Engineer: The target is a DUF5615 domain-containing protein from the Terrabacteria group.

Target sequence: MRLLLDAHFDPAVARTLRERGHDVMAAVDLGPEVYQASDAELLEFAAAESRALVTRNVRDFVLLHAEWLAQERSHAGIILVHTRTIPQGERGAEIRALERLLRKPPAVDLADSVIWLRP

Starting minibinder: QEVEESDGYLFERRIVRAFGSIAQMFVDEPEEFLDIVIEALERVLEALRELRRSGSPEERAERLRRYAAFIRGLAEGLERFEELRRRRRRRRR

In silico complex, binder last:
């Protein structure tokens, strides 16, 4: 499973997961064309790289997912993080939750799917 | 005609499928699901305002048909959500 963290995640989260052998990139490390991209452009980039997009921007990406499904556009998955269950800036909690998912991925791949990241 | 009706119908069914899945995700968070629905409608309104400024008559007509199908699909998604909520309440008896 390959992940892209949106620009609101500290790149240290991605770096720590890479050090542990996971394929995780942070948008902030990929230059302004990625971290300043619109939601649609970011999802396009993630899809082209076969990366599931990890984001706290729940409403925008749920709606974008609905639009893409209607347009028969494919993505590699959207992983939503709820701030109430995993507070923003809590890197340890973010790393633990993401690594748990990476070690025990869903039996069906995340293509064209939206899921909650479990704390 | 069959193609056009099929395309509009298929688009609407995909929206129903998407919001049905979303309804499942938010079955225990009805206020957040409602907020998502409201945001979807706000995006349609913004898109309609944009429609006035540009585009050919044909492009505007096609966009309008897609927005109508989106709204119909969203309405069915809301019905699905209410059905899921009723099942949740039944389990509390």

Analyst: All the structures and effects on binding we discuss are computed, not measured.

Engineer: The first trial changes the binder with Phe11Tyr and Arg17Val, both in helix 1. Phe11 rests on target Ala70, and Arg17 has no lasting contact. What happens?

Analyst: Computed binding goes up sharply, and this becomes the current lead. Tyr11 stays on Ala70, while Val17 reaches target Leu69. Covering that leucine with a nonpolar side chain may help, though either change could be responsible.

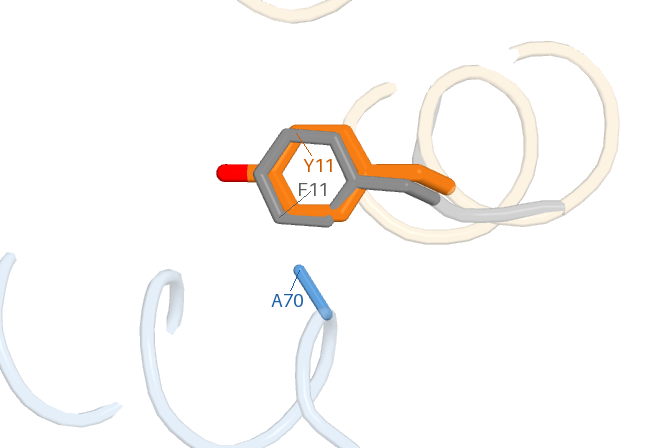
Phe11Tyr beside target Ala70, with the old side chain gray, the new one orange and target residues blue. Only one of the repeated predictions is pictured each time, with dashes for its possible hydrogen bonds; a bond that most other predictions lack is treated as absent in the text.

Engineer: Next come Arg14Tyr and, in helix 2, Ile36Val. Arg14 lies against target Leu69, Ala70 and Glu72, forming a salt bridge with the glutamate. Ile36 meets target Arg59, Val62 and Leu63.

Analyst: The variant ranks far worse. Both new residues keep the same neighbors, but tyrosine cannot form the salt bridge and valine fills less space. Either loss might contribute.

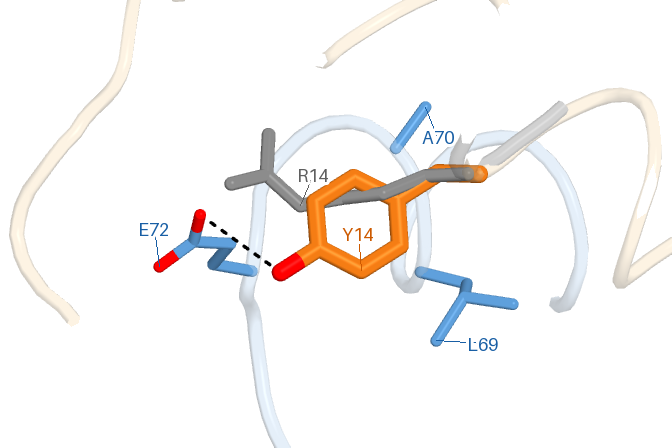
Arg14Tyr with target Leu69, Ala70 and Glu72.

Engineer: What about Ala18Ile, Ile22Leu and Glu39Asp? On the target, Ala18 touches Ala66 and Leu69, Ile22 touches Val62, and Glu39 meets Arg59 and Leu63 near the like-charged Asp60.

Analyst: The predicted effect is strongly negative. Ile18 only grazes Val62, Leu22 keeps that valine, and Asp39 forms a salt bridge with Arg59. The binder moves, and its Arg14 loses target Ala70 and Glu72. The new shapes may fit the target's helix poorly.

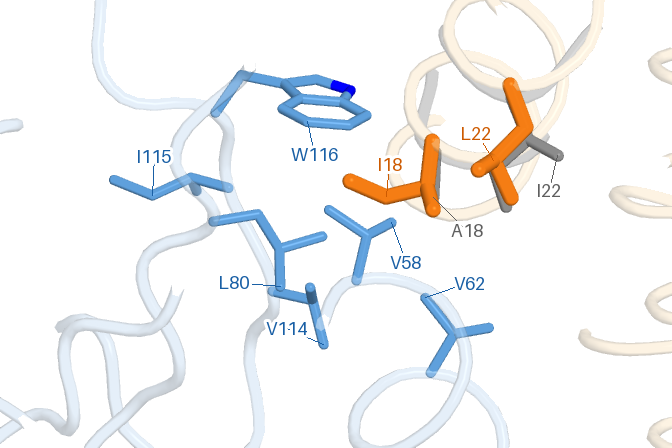
Ala18Ile and Ile22Leu near target Val62, Val114 and Trp116, with the old binder overlaid on the new pose.

Engineer: Take Glu5Asp, Arg14Ile and Glu29Ser. Glu5 has no regular partner, Arg14 has its salt bridge to target Glu72, and Glu29, in a loop, brushes target His82 and Arg84.

Analyst: This is predicted to be very damaging. The binder cannot be placed reliably, so there are no new contacts to interpret. Removing charged side chains at separate parts of the interface is one possible cause.

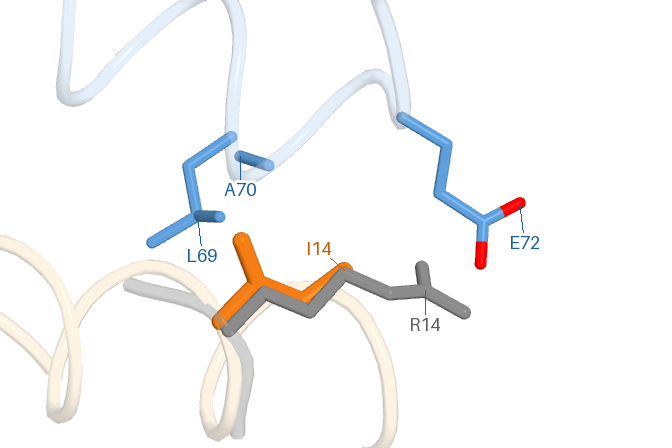
Arg14Ile, superimposed on the earlier pose, with target Leu69, Ala70 and Glu72.

Engineer: Suppose Ile22Leu comes with Asp35Trp and Arg66Thr. Ile22 sits on target Val62, Asp35 skims target Arg59, and Arg66, in helix 3, skims target Gln71.

Analyst: Computed binding goes down. Leu22 retains Val62, Trp35 leans on Arg59, and Thr66 has no partner. Binder Glu32 swaps a hydrogen bond to target His82 for a salt bridge with Arg59. These contacts offer no clear explanation.

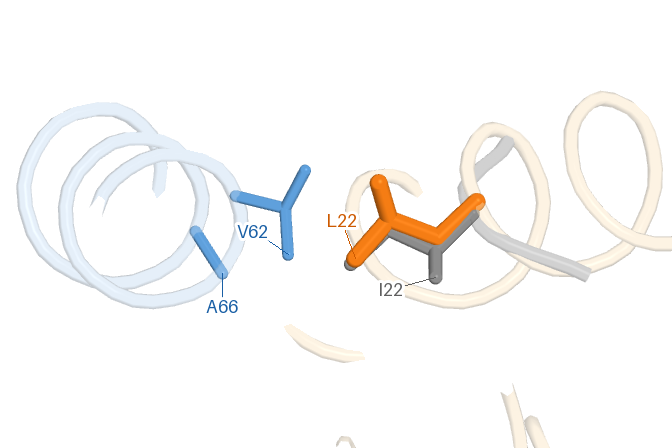
Ile22Leu with target Val62 and Ala66.

Engineer: How do Tyr11Ile and Met25Gly fare? Tyr11 covers target Ala70. Met25 lies along target Val114, Ile115 and Trp116, with a backbone hydrogen bond to the tryptophan.

Analyst: They rank much worse. The binder slides, leaving Ile11 just brushing target Leu69 and Gly25 brushing target His82 and Trp116. Both sites probably miss the larger side chain, and glycine also tends to destabilize helices.

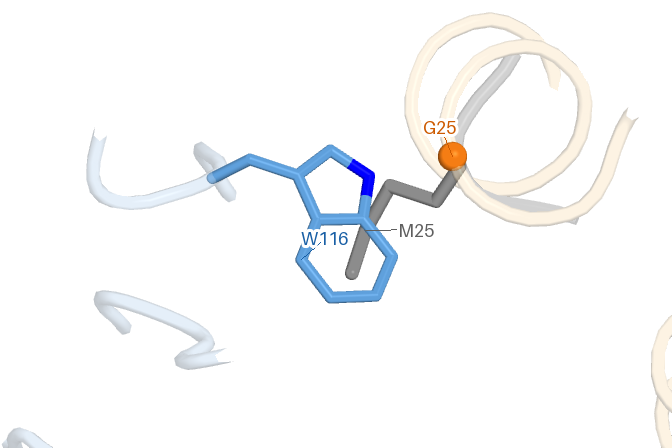
Met25Gly near target Trp116, with the old binder overlaid on the new pose.

Engineer: Now consider Ala18Leu, Asp28Glu and Ala47Thr. Ala18 touches target Ala66 and Leu69, while the other two have no stable contact.

Analyst: The predicted effect is positive, making this the current lead. The binder settles differently, with Leu18 against target Val62, His65 and Val114. Binder Tyr11 gains Leu69 and a hydrogen bond to the Ala66 backbone, and binder Ile15 reaches Ala66. Arg14 loses its salt bridge, so that bond appears dispensable. Leucine spanning the target's helix and strand is a plausible reason for the gain, though it is not tested alone.

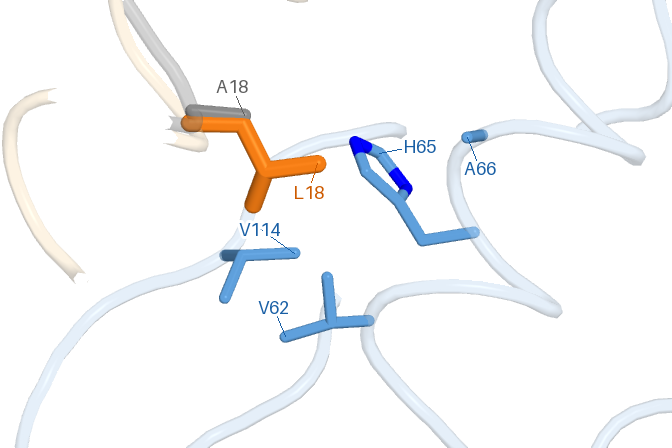
Ala18Leu with target Val62, His65, Ala66 and Val114, with the old binder overlaid on the new pose.

Engineer: From there, what do Leu18Tyr, Phe19Leu and Asp35Phe do? Leu18 has those new contacts, while Phe19 grazes target Val62 and Asp35 grazes target Arg59.

Analyst: Computed binding drops steeply. The binder adopts another pose, where none of the new residues holds on to the target. Tyrosine may be too bulky for the space that leucine occupies.

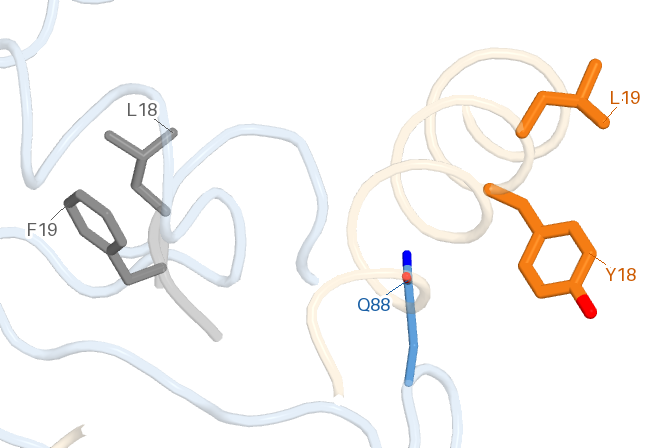
Leu18Tyr and Phe19Leu with target Gln88, with the old binder overlaid on the new pose.

Engineer: And Asp7Gly, Tyr11Gln and Leu18Met? Asp7 is near the like-charged target Glu72. Tyr11 contacts target Ala66, Leu69 and Ala70, and Leu18 meets target Val62, His65 and Val114.

Analyst: That combination ranks far worse. The binder docks differently, with Gly7 and Gln11 out of contact and Met18 faintly touching target His8. Losing the ring and the leucine's shape together probably outweighs any relief of charge repulsion.

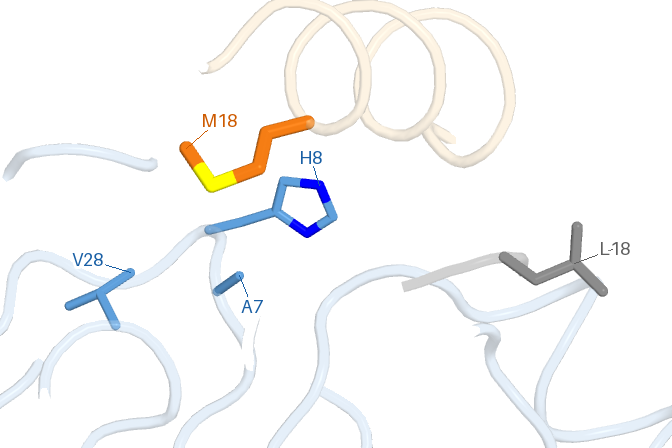
Leu18Met with target Ala7, His8 and Val28, with the old binder overlaid on the new pose.

Engineer: Another trial pairs Glu29Gly with Glu32Leu. Glu29 now has a hydrogen bond to target His82 and a salt bridge with target Arg84. Glu32 only brushes His82.

Analyst: The pair is predicted to be severely damaging, and no dependable complex emerges. Both changes remove acidic groups near the target's loop. Glu29 makes the firmer contacts, so its loss is the likelier cause.

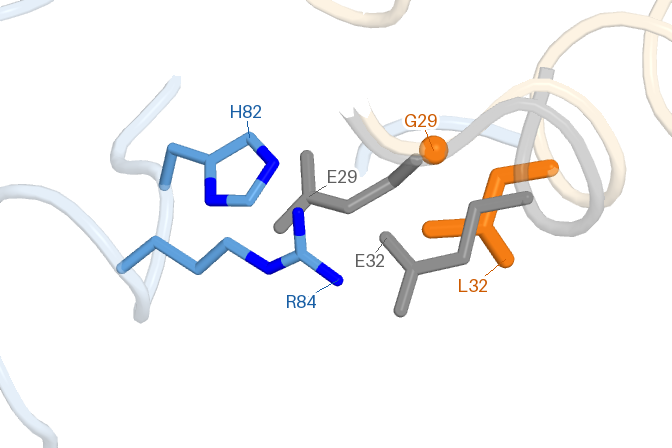
Glu29Gly and Glu32Leu with target His82 and Arg84.

Engineer: What follows from Ser21Thr and Val44Ala? Ser21 hydrogen-bonds to target Trp116, and Val44 has no persistent contact.

Analyst: They are predicted to be advantageous, and both enter the current lead. Thr21 has a backbone hydrogen bond with Trp116. Binder Ile22 gains Trp116, Leu18 gains target Ala66, and binder Arg66 bonds to the backbone of target Ala70, although Tyr11 loses its hydrogen bond. Threonine's extra methyl may adjust the fit, but Ala44 could also act indirectly.

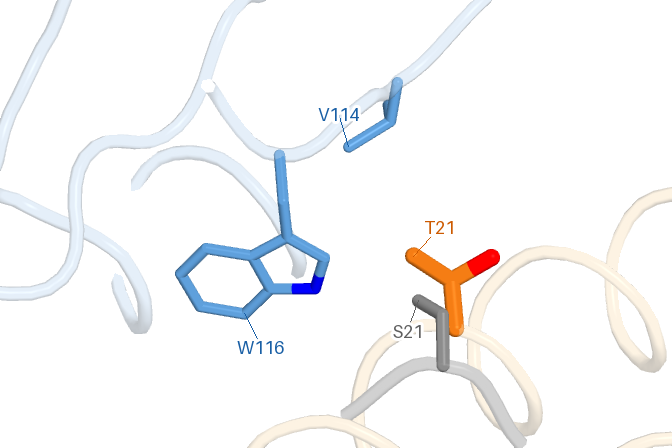
Ser21Thr with target Val114 and Trp116.

Engineer: Then we have Gln24Glu and Met25Ala. Gln24 has no steady partner. Met25 lies against target His82 and Trp116, with a backbone hydrogen bond to target Arg84.

Analyst: The design ranks worse. Glu24 remains unengaged, while Ala25 keeps Trp116 and makes a backbone hydrogen bond with His82. Like glycine, alanine probably leaves too much of methionine's space empty.

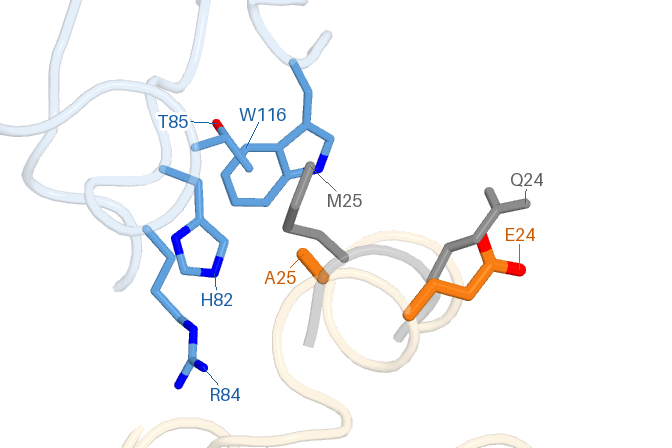
Met25Ala and Gln24Glu with target His82, Arg84, Thr85 and Trp116.

Engineer: How about Arg43Asp and Phe70Tyr? Arg43 rests on target Leu63 and forms a salt bridge with target Glu67. Binder Phe70 lightly touches target Ala66.

Analyst: They are predicted to be tolerated, with essentially no difference, and the current lead stays. Asp43 loses both contacts, Tyr70 still skims Ala66, and contacts along helix 1 reshuffle. The salt bridge may contribute little, or gains elsewhere may offset it.

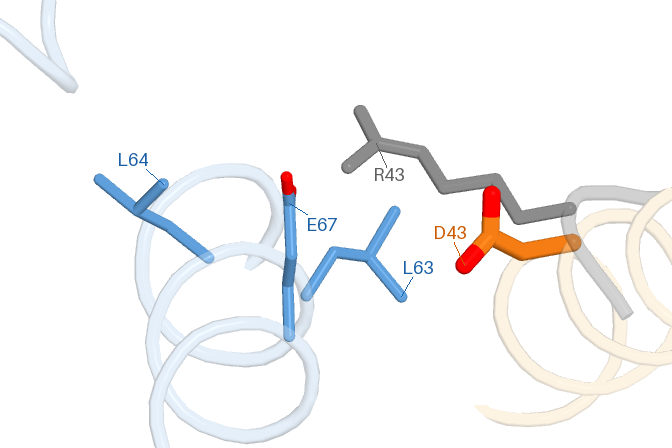
Arg43Asp with target Leu63, Leu64 and Glu67.

Engineer: Gln24Glu returns with Glu32Pro and Glu79Arg. None of the original residues contacts the target consistently.

Analyst: Computed binding is about level, so these are not carried forward. The replacements also stay out of contact, though binder Met25 loses its bond to target Arg84. This suggests that Met25Ala, more than Gln24Glu, accounts for the earlier decline.

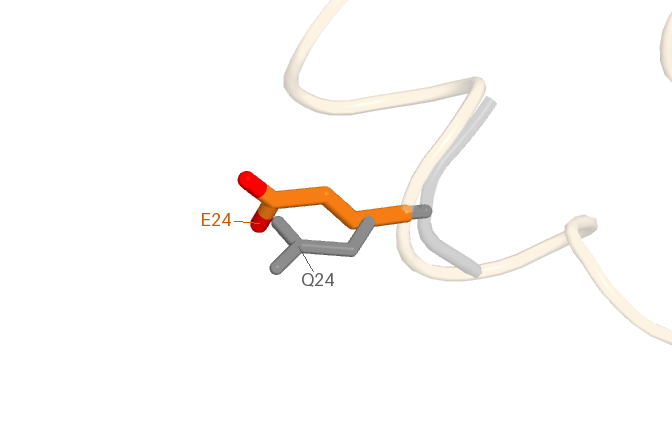
Gln24Glu, with no target residue near enough to draw.

Engineer: What of Arg14Val, Thr21Phe and Glu29Thr? Arg14 now touches only target Leu69, Thr21 bonds with target Trp116, and Glu29 holds target His82 and Arg84.

Analyst: The predicted effect is heavily negative, and the binder's position becomes uncertain. Phenylalanine could crowd the target's strand, and threonine lacks glutamate's charge and reach, but the causes cannot be separated.

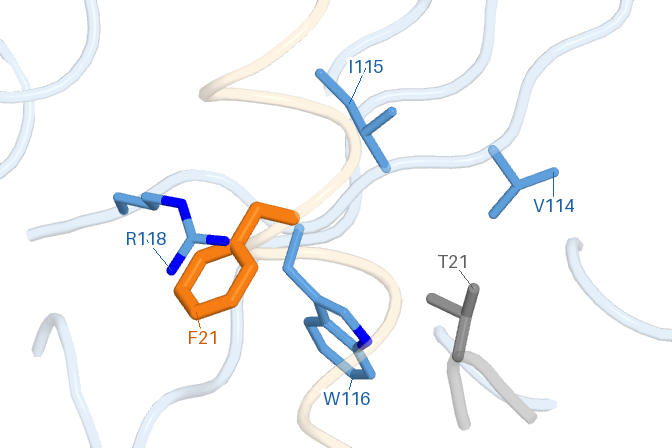
Thr21Phe, superimposed on the earlier pose, with target Val114, Ile115, Trp116 and Arg118.

Engineer: Consider Ile22Leu with Glu29Asp. Ile22 contacts target Val62 and Trp116, while Glu29 bonds with target His82 and Arg84.

Analyst: Computed binding falls. Leu22 keeps Val62 but loses Trp116, and Asp29 keeps the Arg84 salt bridge but loses His82. Similar chemistry may not be enough when branching or length differs. Every trial containing Ile22Leu ranks worse, though always alongside other changes.

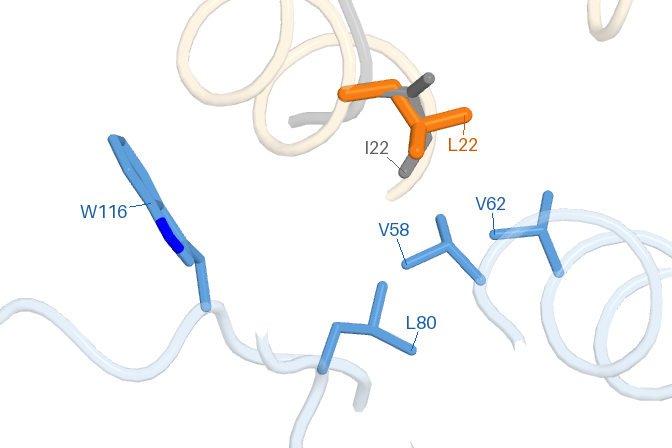
Ile22Leu with target Val58, Val62, Leu80 and Trp116.

Engineer: And Arg14Tyr with Glu29Tyr? Arg14 touches target Leu69, and Glu29 again holds target His82 and Arg84.

Analyst: This ranks far worse. Tyr14 meets target Leu69 and Ala70 and bonds to the Ala66 backbone, while Tyr29 lies against His82 and Trp116. The binder moves, the Arg84 salt bridge disappears, and binder Tyr11 and Ile15 lose their hold on the target's helix. The new rings apparently fail to make up for those losses.

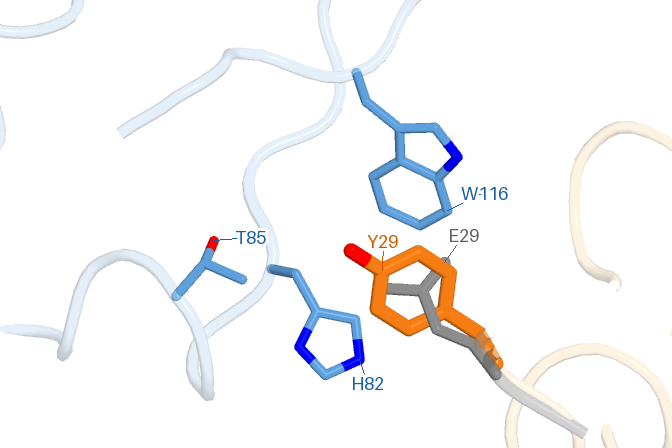
Glu29Tyr with target His82, Thr85 and Trp116, with the old binder overlaid on the new pose.

Engineer: Which design comes out best overall?

Analyst: The one carrying Phe11Tyr, Arg17Val, Ala18Leu, Ser21Thr, Asp28Glu, Val44Ala and Ala47Thr. It ranks far better than the start, with a confidently predicted interface.

Final sequence: QEVEESDGYLYERRIVVLFGTIAQMFVEEPEEFLDIVIEALERALETLRELRRSGSPEERAERLRRYAAFIRGLAEGLERFEELRRRRRRRRR

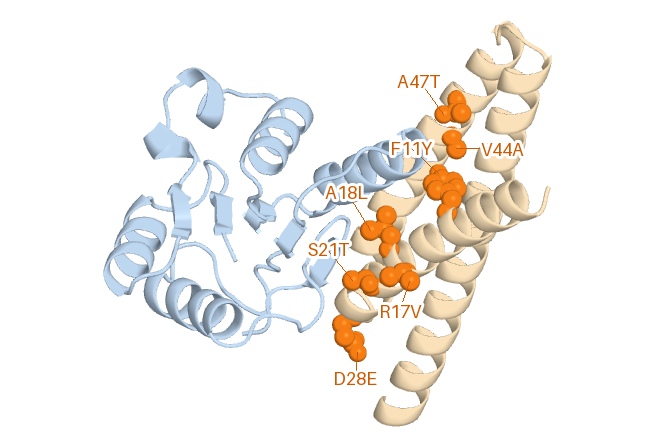
The final complex, with the target pale blue, the binder pale orange and side chains that differ from the start as orange spheres.

Engineer: So what does this target want from a binder?

Analyst: The predictions favor a largely nonpolar face on helix 1, spanning the target's helix and the strand containing Trp116. That means an aromatic residue at binder position 11 over target Leu69 and Ala70, leucine at 18 against Val62, His65, Ala66 and Val114, and isoleucine at 22 against Val62 and Trp116. A small polar threonine suits 21, while Met25 and Phe26 cover target His82 and Trp116. In the binder's loop, glutamate at 29 has the charge and length to reach both His82 and Arg84.

The predictions disfavor shrinking binder position 25, placing large rings at 18 or 21, using leucine at 22, and replacing Glu29 or Arg14. Binder positions 24, 43, 70 and 79 look more forgiving. Because every trial combines changes, each of these preferences remains an inference.